# Fitting a nanobody to ClpS

The surface this nanobody covers combines strands, loops and helical segments, with greasy side chains set among many lysines and arginines. It belongs to the ATP-dependent Clp protease adapter protein ClpS from an unclassified Candidatus Pelagibacter. All structures and outcomes here are computed, with designs compared by a model's score rather than by experiment.

Target sequence: MNNLLKLPKNIRKKKINAPKKIALYLLNDDFTSMDFVVKILIMYFNKHNHEAEKLMIKVHTYGKALCGIYSLDIGITKRNAVNKYSRDNSYPLKCISKKI

Starting nanobody: QVQLQESGGGLVQAGGSLRLSCAASGITGSILRMAWYRQTPGKQRERIAIIQSDGSTFYVDSVKGRFTISRDDAKNTMYLQMNSLIPEDTAVYYCNLILDDDLNWDEFWGRGTQVTVSS

Here is the predicted structure of the unmutated complex.
């Protein structure tokens, strides 16, 4: 019988699997106004007006667009804040995340 | 692996009704959004209705008041009740699913079901 007690290496590694950064995207839905998307990009992703308009067009054209890359805790907080603000304004807009 | 199967399409006379179903299998994670799209030949696919995880729904103006999207979470099935059909509703109808497990998301499509509305 092989003994794993000498080096439980596969078991000890689970605590380091959390991602350091996540990417945030806005997902197109065709029901959220373009002006609201621009507002989100300015307010929550610190984009200038022109860049926000270009990103809004990318969301519309390509189905989603990268809005920023953040540390895990900042990114989750920002994603949740964008989603809450969108619901409070009766828009289906979703901010989604992807680990890096 | 996630699969989506549409059913309920067919031929119907104008003024009639159909109920489309989209059964999802192989679900891993949480359903963020489900949607119905439709496509006529030579045109881009149009998103016509969405239902979100909180039960909220949205419709394009051309179907609002005639179509109702709903879901049965126990069966992982979405429905589209289509009333007062007109020939302009003739299209292939596709279901769409977005899954989210908090840190990752994926999008899935069904193969489509034909709806034909005759005058």
């Amino acid at each position: 019988m092989n003994n794993l007690l000498k080096l439980p290496k596969n078991i000890r590694k689970k605590k380091i699997n959390a991602p350091k950064k996540i990417a945030l995207y806005l997902l197109n839905d065709d029901f959220t106004s373009m002006d609201f998307v621009v507002k989100i990009l300015i307010m929550y992703f610190n984009k200038h007006n022109h860049e926000a308009e270009k990103l809004m067009i990318k969301v519309h054209t390509y189905g989603k667009a990268l809005c920023g890359i953040y540390s895990l805790d900042i990114g989750i907080t920002k994603r949740n804040a964008v989603n809450k603000y969108s619901r409070d304004n009766s828009y289906p807009l979703k901010c989604i995340s992807k680990k890096i | 692996q996630v699969q989506l199967q549409e059913s309920g399409g067919g031929l119907v006379q104008a003024g009639g009704s159909l109920r489309l179903s989209c059964a999802a299998s192989g679900i891993t994670g949480s359903i963020l959004r489900m949607a119905w799209y439709r496509q006529t030949p030579g045109k881009q696919r149009e998103r016509i209705a969405i239902i979100q995880s909180d039960g909220s729904t949205f419709y394009v103006d051309s179907v609002k008041g005639r179509f109702t999207i709903s879901r049965d979470d126990a069966k992982n099935t979405m429905y589209l009740q289509m009333n007062s059909l007109i020939p302009e509703d003739t299209a292939v109808y596709y279901c769409n699913l977005i899954l989210d497990d908090d840190l990752n998301w994926d999008e899935f499509w069904g193969r489509g079901t034909q709806v034909t509305v005759s005058s």

Numbering runs sequentially along each chain and follows no antibody scheme. Every mutation is in the binder, and each trial is compared with the baseline, the best design up to that point.

## 1. What does D54T do in CDR2?

The mutation is predicted to be harmful. The binder's D54 only grazes the target's R87, yet with threonine the model cannot place the nanobody confidently. Aspartate may supply useful negative charge near that arginine or help shape the loop.

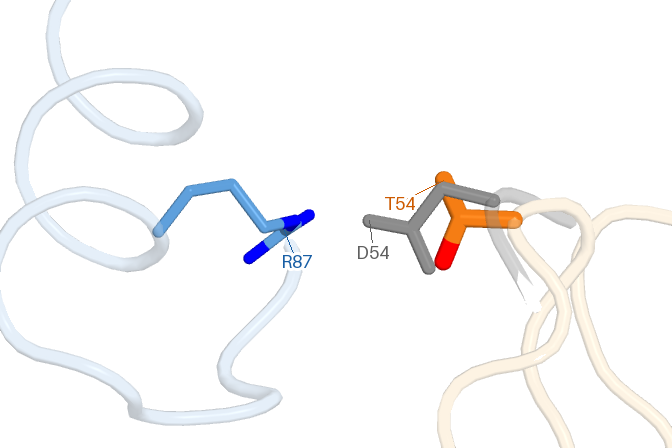
D54T beside the target's R87, with the old side chain gray, the new one orange and target residues blue, as in all the close-ups. Each close-up shows one of several predicted models, with close polar atoms joined by dashes; the text follows the consensus of the predictions, so the two can differ.

## 2. How does F58H fare in CDR2?

This variant is predicted to bind more weakly. The binder's F58 rests against the target's F31 and P92, while the histidine version has no reliable placement. A smaller, more polar ring probably makes a poorer partner for these nonpolar residues.

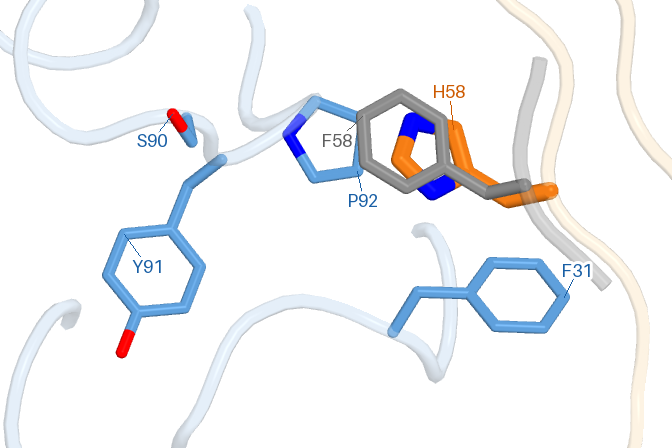
F58H with the target's F31, S90, Y91 and P92.

## 3. What happens with D54N in CDR2?

It is inferior by the score. Asparagine keeps roughly the shape of aspartate but drops the charge, and the light contact with the target's R87 gives way to an uncertain pose. Both replacements are neutral, which suggests that the charge matters.

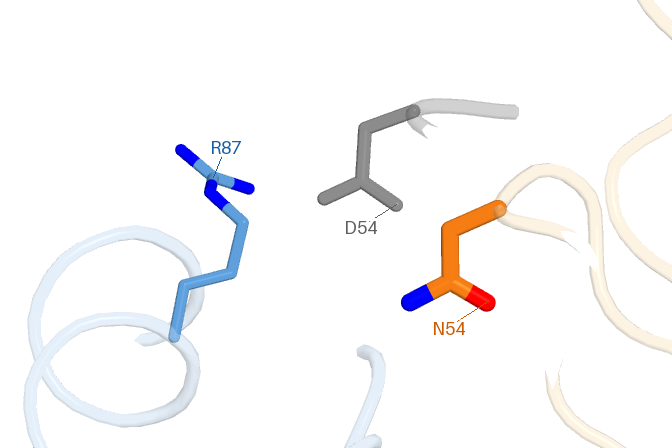
D54N beside the target's R87.

## 4. What is the effect of R33P in CDR1?

The change is predicted to be damaging. The binder's R33 lies against the target's L27 and hydrogen bonds to the backbone of N28. With proline, no dependable complex emerges. Proline lacks arginine's reach and may also distort the binder's backbone here.

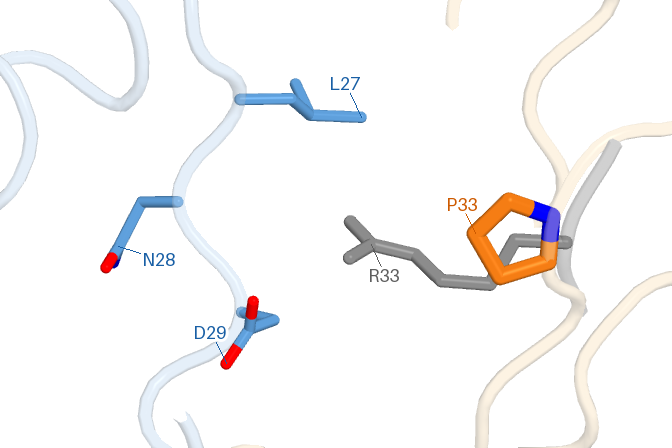
R33P laid onto the earlier design's pose, with the target's L27, N28 and D29.

## 5. Where does N104D in CDR3 lead?

It is predicted to be harmless, with no clear gain, so the baseline stays. The binder's N104 brushes the target's S97, K98 and K99, whereas aspartate settles against K98 and forms a salt bridge with it. The charges match, but surface ion pairs compete with water, which may explain the flat result.

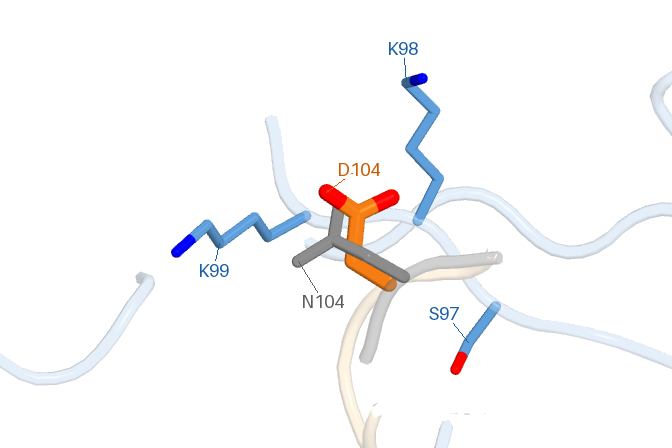
N104D with the target's S97, K98 and K99.

## 6. How does D102S fare in CDR3?

The mutation is predicted to be tolerated, ranking about level with the baseline, and is not kept. The binder's D102 makes a salt bridge to the target's R79 and backbone hydrogen bonds with R79 and S97. Serine retains only a faint contact with S97, so the ion pair appears dispensable.

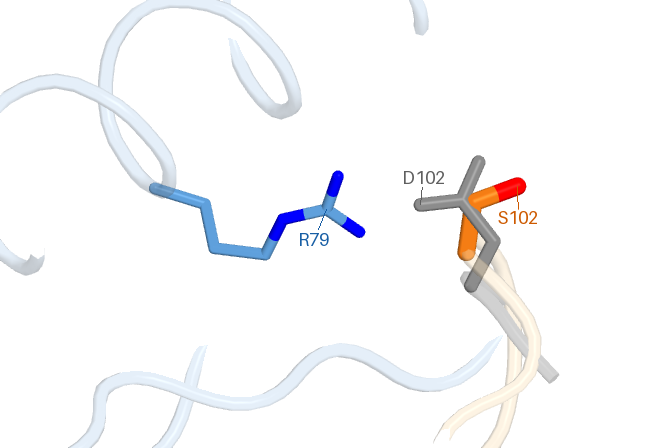
D102S beside the target's R79.

## 7. What does L32F do in CDR1?

Weaker binding is predicted. The binder's L32 leans on the target's K94, and with phenylalanine the pose becomes unreliable. A broad, rigid ring may fit less easily than leucine beside the lysine's hydrocarbon stem.

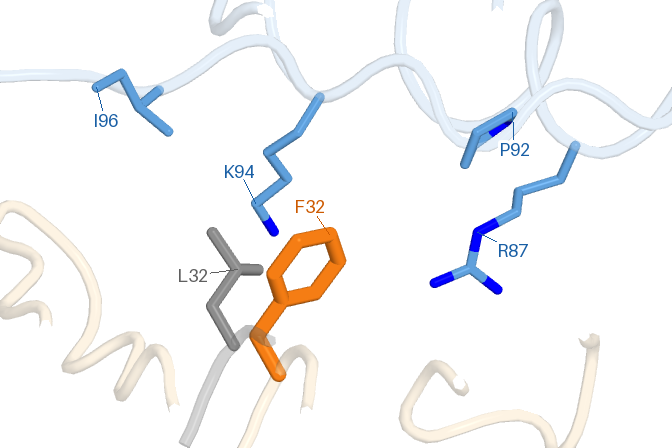
L32F with the target's R87, P92, K94 and I96.

## 8. What happens with D102P in CDR3?

This design is predicted to bind more tightly and becomes the baseline. Proline gives up aspartate's salt bridge to the target's R79, packs against I76 and R79, and keeps the backbone hydrogen bond to S97.

Elsewhere, the binder's D100 takes over the salt bridge to R79, its Q52 hydrogen bonds to the target's K94, and its W105 pairs backbone to backbone with S97. Since serine brings no gain, removing the charge is apparently not enough. Proline probably helps by adding nonpolar surface and stiffening the loop.

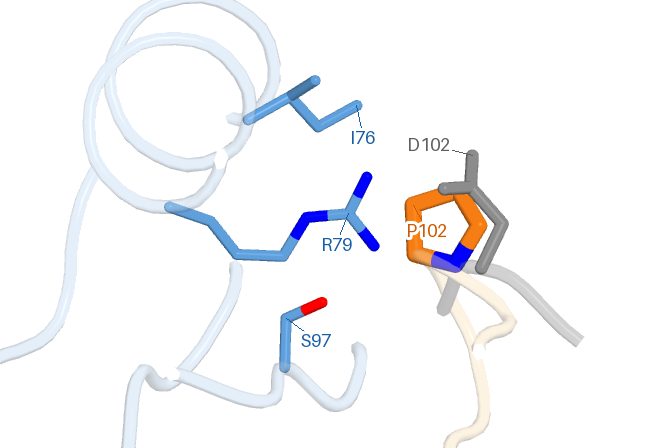
D102P with the target's I76, R79 and S97.

## 9. What is the effect of D101I in CDR3?

It is predicted to be harmful. The binder's D101 just reaches the target's R79 and S97, and isoleucine makes no lasting contact. Three other contacts disappear: binder R33 with target L27, binder Q52 with target K94, and binder D100 with target R79. The effect may be indirect, with a branched, greasy residue shifting the loop.

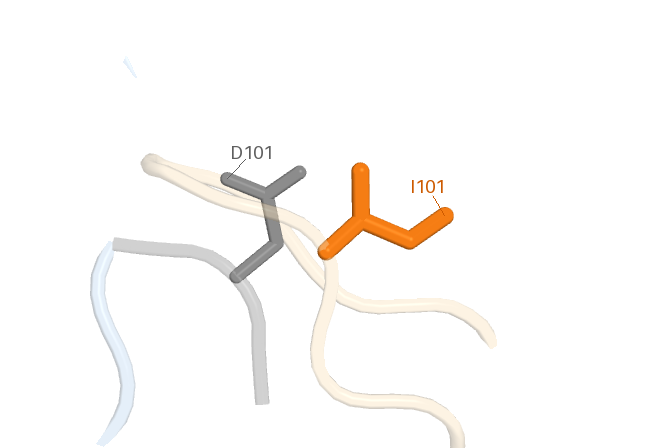
D101I, with no target residue close enough to be drawn.

## 10. How do G29L, Q52T and P102D fare together?

The combination, one mutation in each CDR, is inferior by the score. Binder position 29 has no stable contact as glycine or leucine. Q52 packs against the target's P92 and hydrogen bonds to K94, whereas threonine only skims R87 and P92. Aspartate at 102 regains the R79 salt bridge but loses proline's contact with I76.

The binder's R33 also leaves the target's L27, and its R47 and W105 lose hydrogen bonds to the backbone of N28 and S97, respectively. Undoing the proline is a plausible cause, but this trial cannot separate the three mutations.

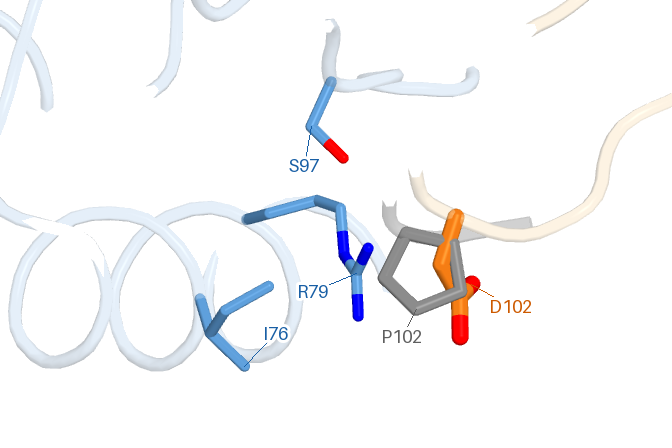
P102D with the target's I76, R79 and S97.

## 11. Where do L32W, R33F and F58I lead?

This set, spanning CDR1 and CDR2, is predicted to be severely damaging. In the baseline, the binder's L32 meets the target's K94, R33 meets L27 and N28, and F58 meets F31 and P92. The variant cannot be placed with confidence. Added bulk at 32, a lost hydrogen bond donor at 33 and a missing ring at 58 could each contribute.

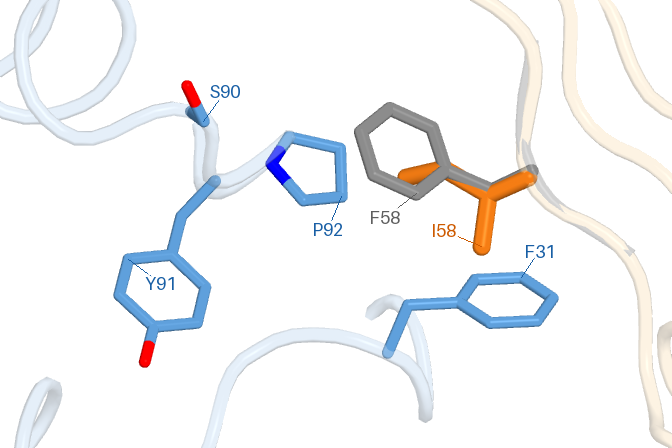
F58I laid onto the earlier design's pose, with the target's F31, S90, Y91 and P92.

## 12. What does F58A do in CDR2?

Much weaker binding is predicted, and no trustworthy pose is found. Alanine's methyl group can hardly cover the target's F31 and P92 as phenylalanine does. This single mutation points to the ring as a main anchor.

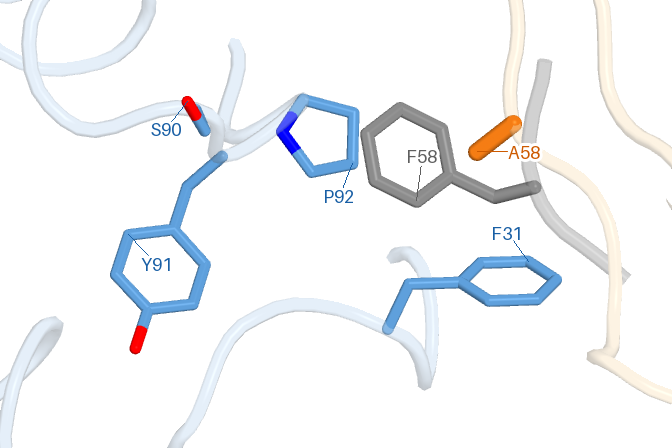
F58A with the target's F31, S90, Y91 and P92.

## 13. How does F58H fare on the present baseline?

It is predicted to be very harmful. As in trial 2, packing against the target's F31 and P92 gives way to an unsettled complex, and proline at binder position 102 does not compensate. The patch seems to need a ring that is both large and nonpolar.

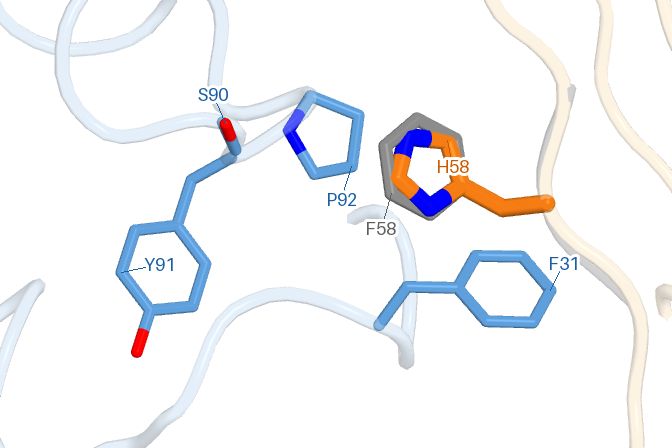
F58H with the target's F31, S90, Y91 and P92.

## 14. What happens with Q52T alone in CDR2?

The mutation is predicted to be advantageous and joins D102P in the baseline. Threonine trades glutamine's hydrogen bond to the target's K94 for packing against it, and stays on P92. The binder's D54 now lies against the target's R87, so the shorter side chain may let CDR2 sit closer. The setback in trial 10 therefore probably comes from the other mutations or from their combination with this one.

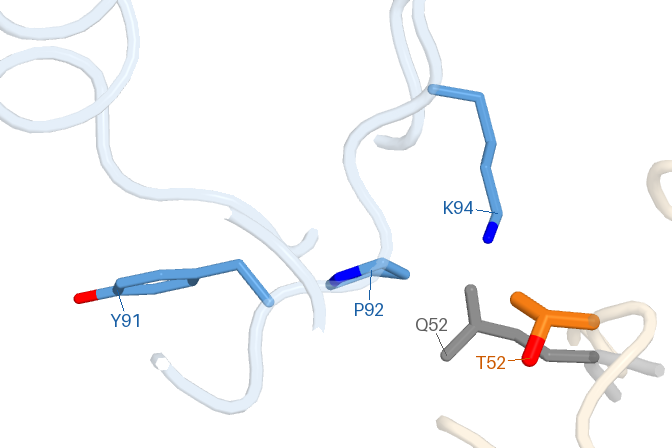
Q52T with the target's Y91, P92 and K94.

## 15. What is the effect of I31G, S56Q and L99D?

With one mutation in each CDR, this design is far superior by the score, and all three are carried forward. None of the old side chains has a persistent contact with the target. The binder's new G31 hydrogen bonds through its backbone to the target's K94, and its Q56 reaches the backbone of R87. Its D99 still makes no stable contact, though negative charge may suit this basic surface.

The binder's T52 gains the target's R87, and its F58 spreads onto S90 and Y91. Meanwhile, binder L32 leaves K94, and binder R33 leaves L27 and N28. The nanobody seems to reseat itself toward CDR2, but no single mutation can take the credit.

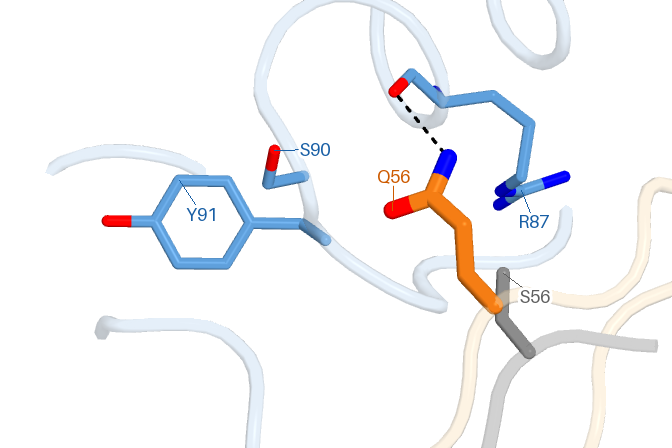
S56Q with the target's R87, S90 and Y91.

## 16. How do I50V, D54N and Y59E fare in CDR2?

Together they are predicted to bind more weakly. The binder's I50 packs against the target's D29 and F31, while the shorter valine reaches only F31. N54 stays against the target's R87 but lacks aspartate's charge, and binder position 59 merely grazes F31 as either tyrosine or glutamate. D54N is also unfavorable alone in trial 3, though its share here is unknown.

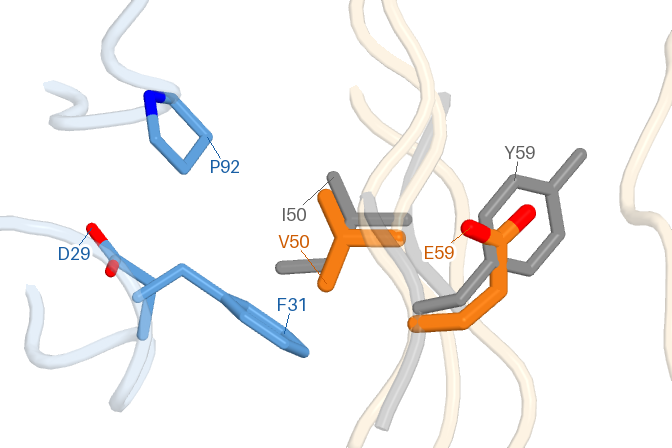
I50V and Y59E with the target's D29, F31 and P92.

## What this target wants from a binder

The best design is that of trial 15, carrying I31G, Q52T, S56Q, L99D and D102P. It has a confidently modelled interface and is predicted to bind much more tightly than the start.

Final nanobody: QVQLQESGGGLVQAGGSLRLSCAASGITGSGLRMAWYRQTPGKQRERIAIITSDGQTFYVDSVKGRFTISRDDAKNTMYLQMNSLIPEDTAVYYCNLIDDDPLNWDEFWGRGTQVTVSS

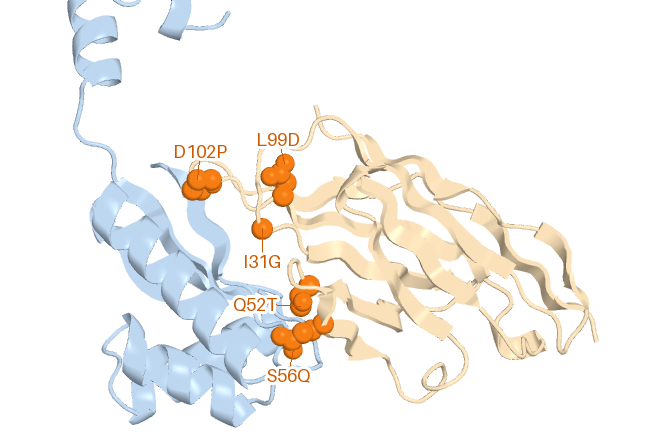
The whole final complex, with the target pale blue, the binder pale orange and side chains that differ from the start as orange spheres.

The predictions favor phenylalanine at binder position 58, covering the target's F31, S90, Y91 and P92, with nonpolar I50 and V60 also on F31. Near the target's R87, they favor a compact threonine at binder position 52 and an acidic residue at 54. The binder's G31, Q56 and D99 are supported only as a group.

In CDR3, proline is preferred at 102, against the target's I76. The binder's L103 and W105 pair with the backbone of the target's K99 and S97, while W105 also covers L27, K64 and I96. Salt bridges join the binder's D100 to the target's K94 and its framework R47 to the target's D30. These CDR3 and framework contacts, proline aside, are untested by mutation.

The predictions argue against a smaller or more polar residue at binder position 58, a neutral one at 54, and isoleucine at 101. Aromatics at 32 and proline at 33 also fare poorly, although the final design no longer uses their original contacts. A salt bridge alone, as at 102 or 104, brings no clear predicted gain, so close packing and backbone hydrogen bonds look like the better guides.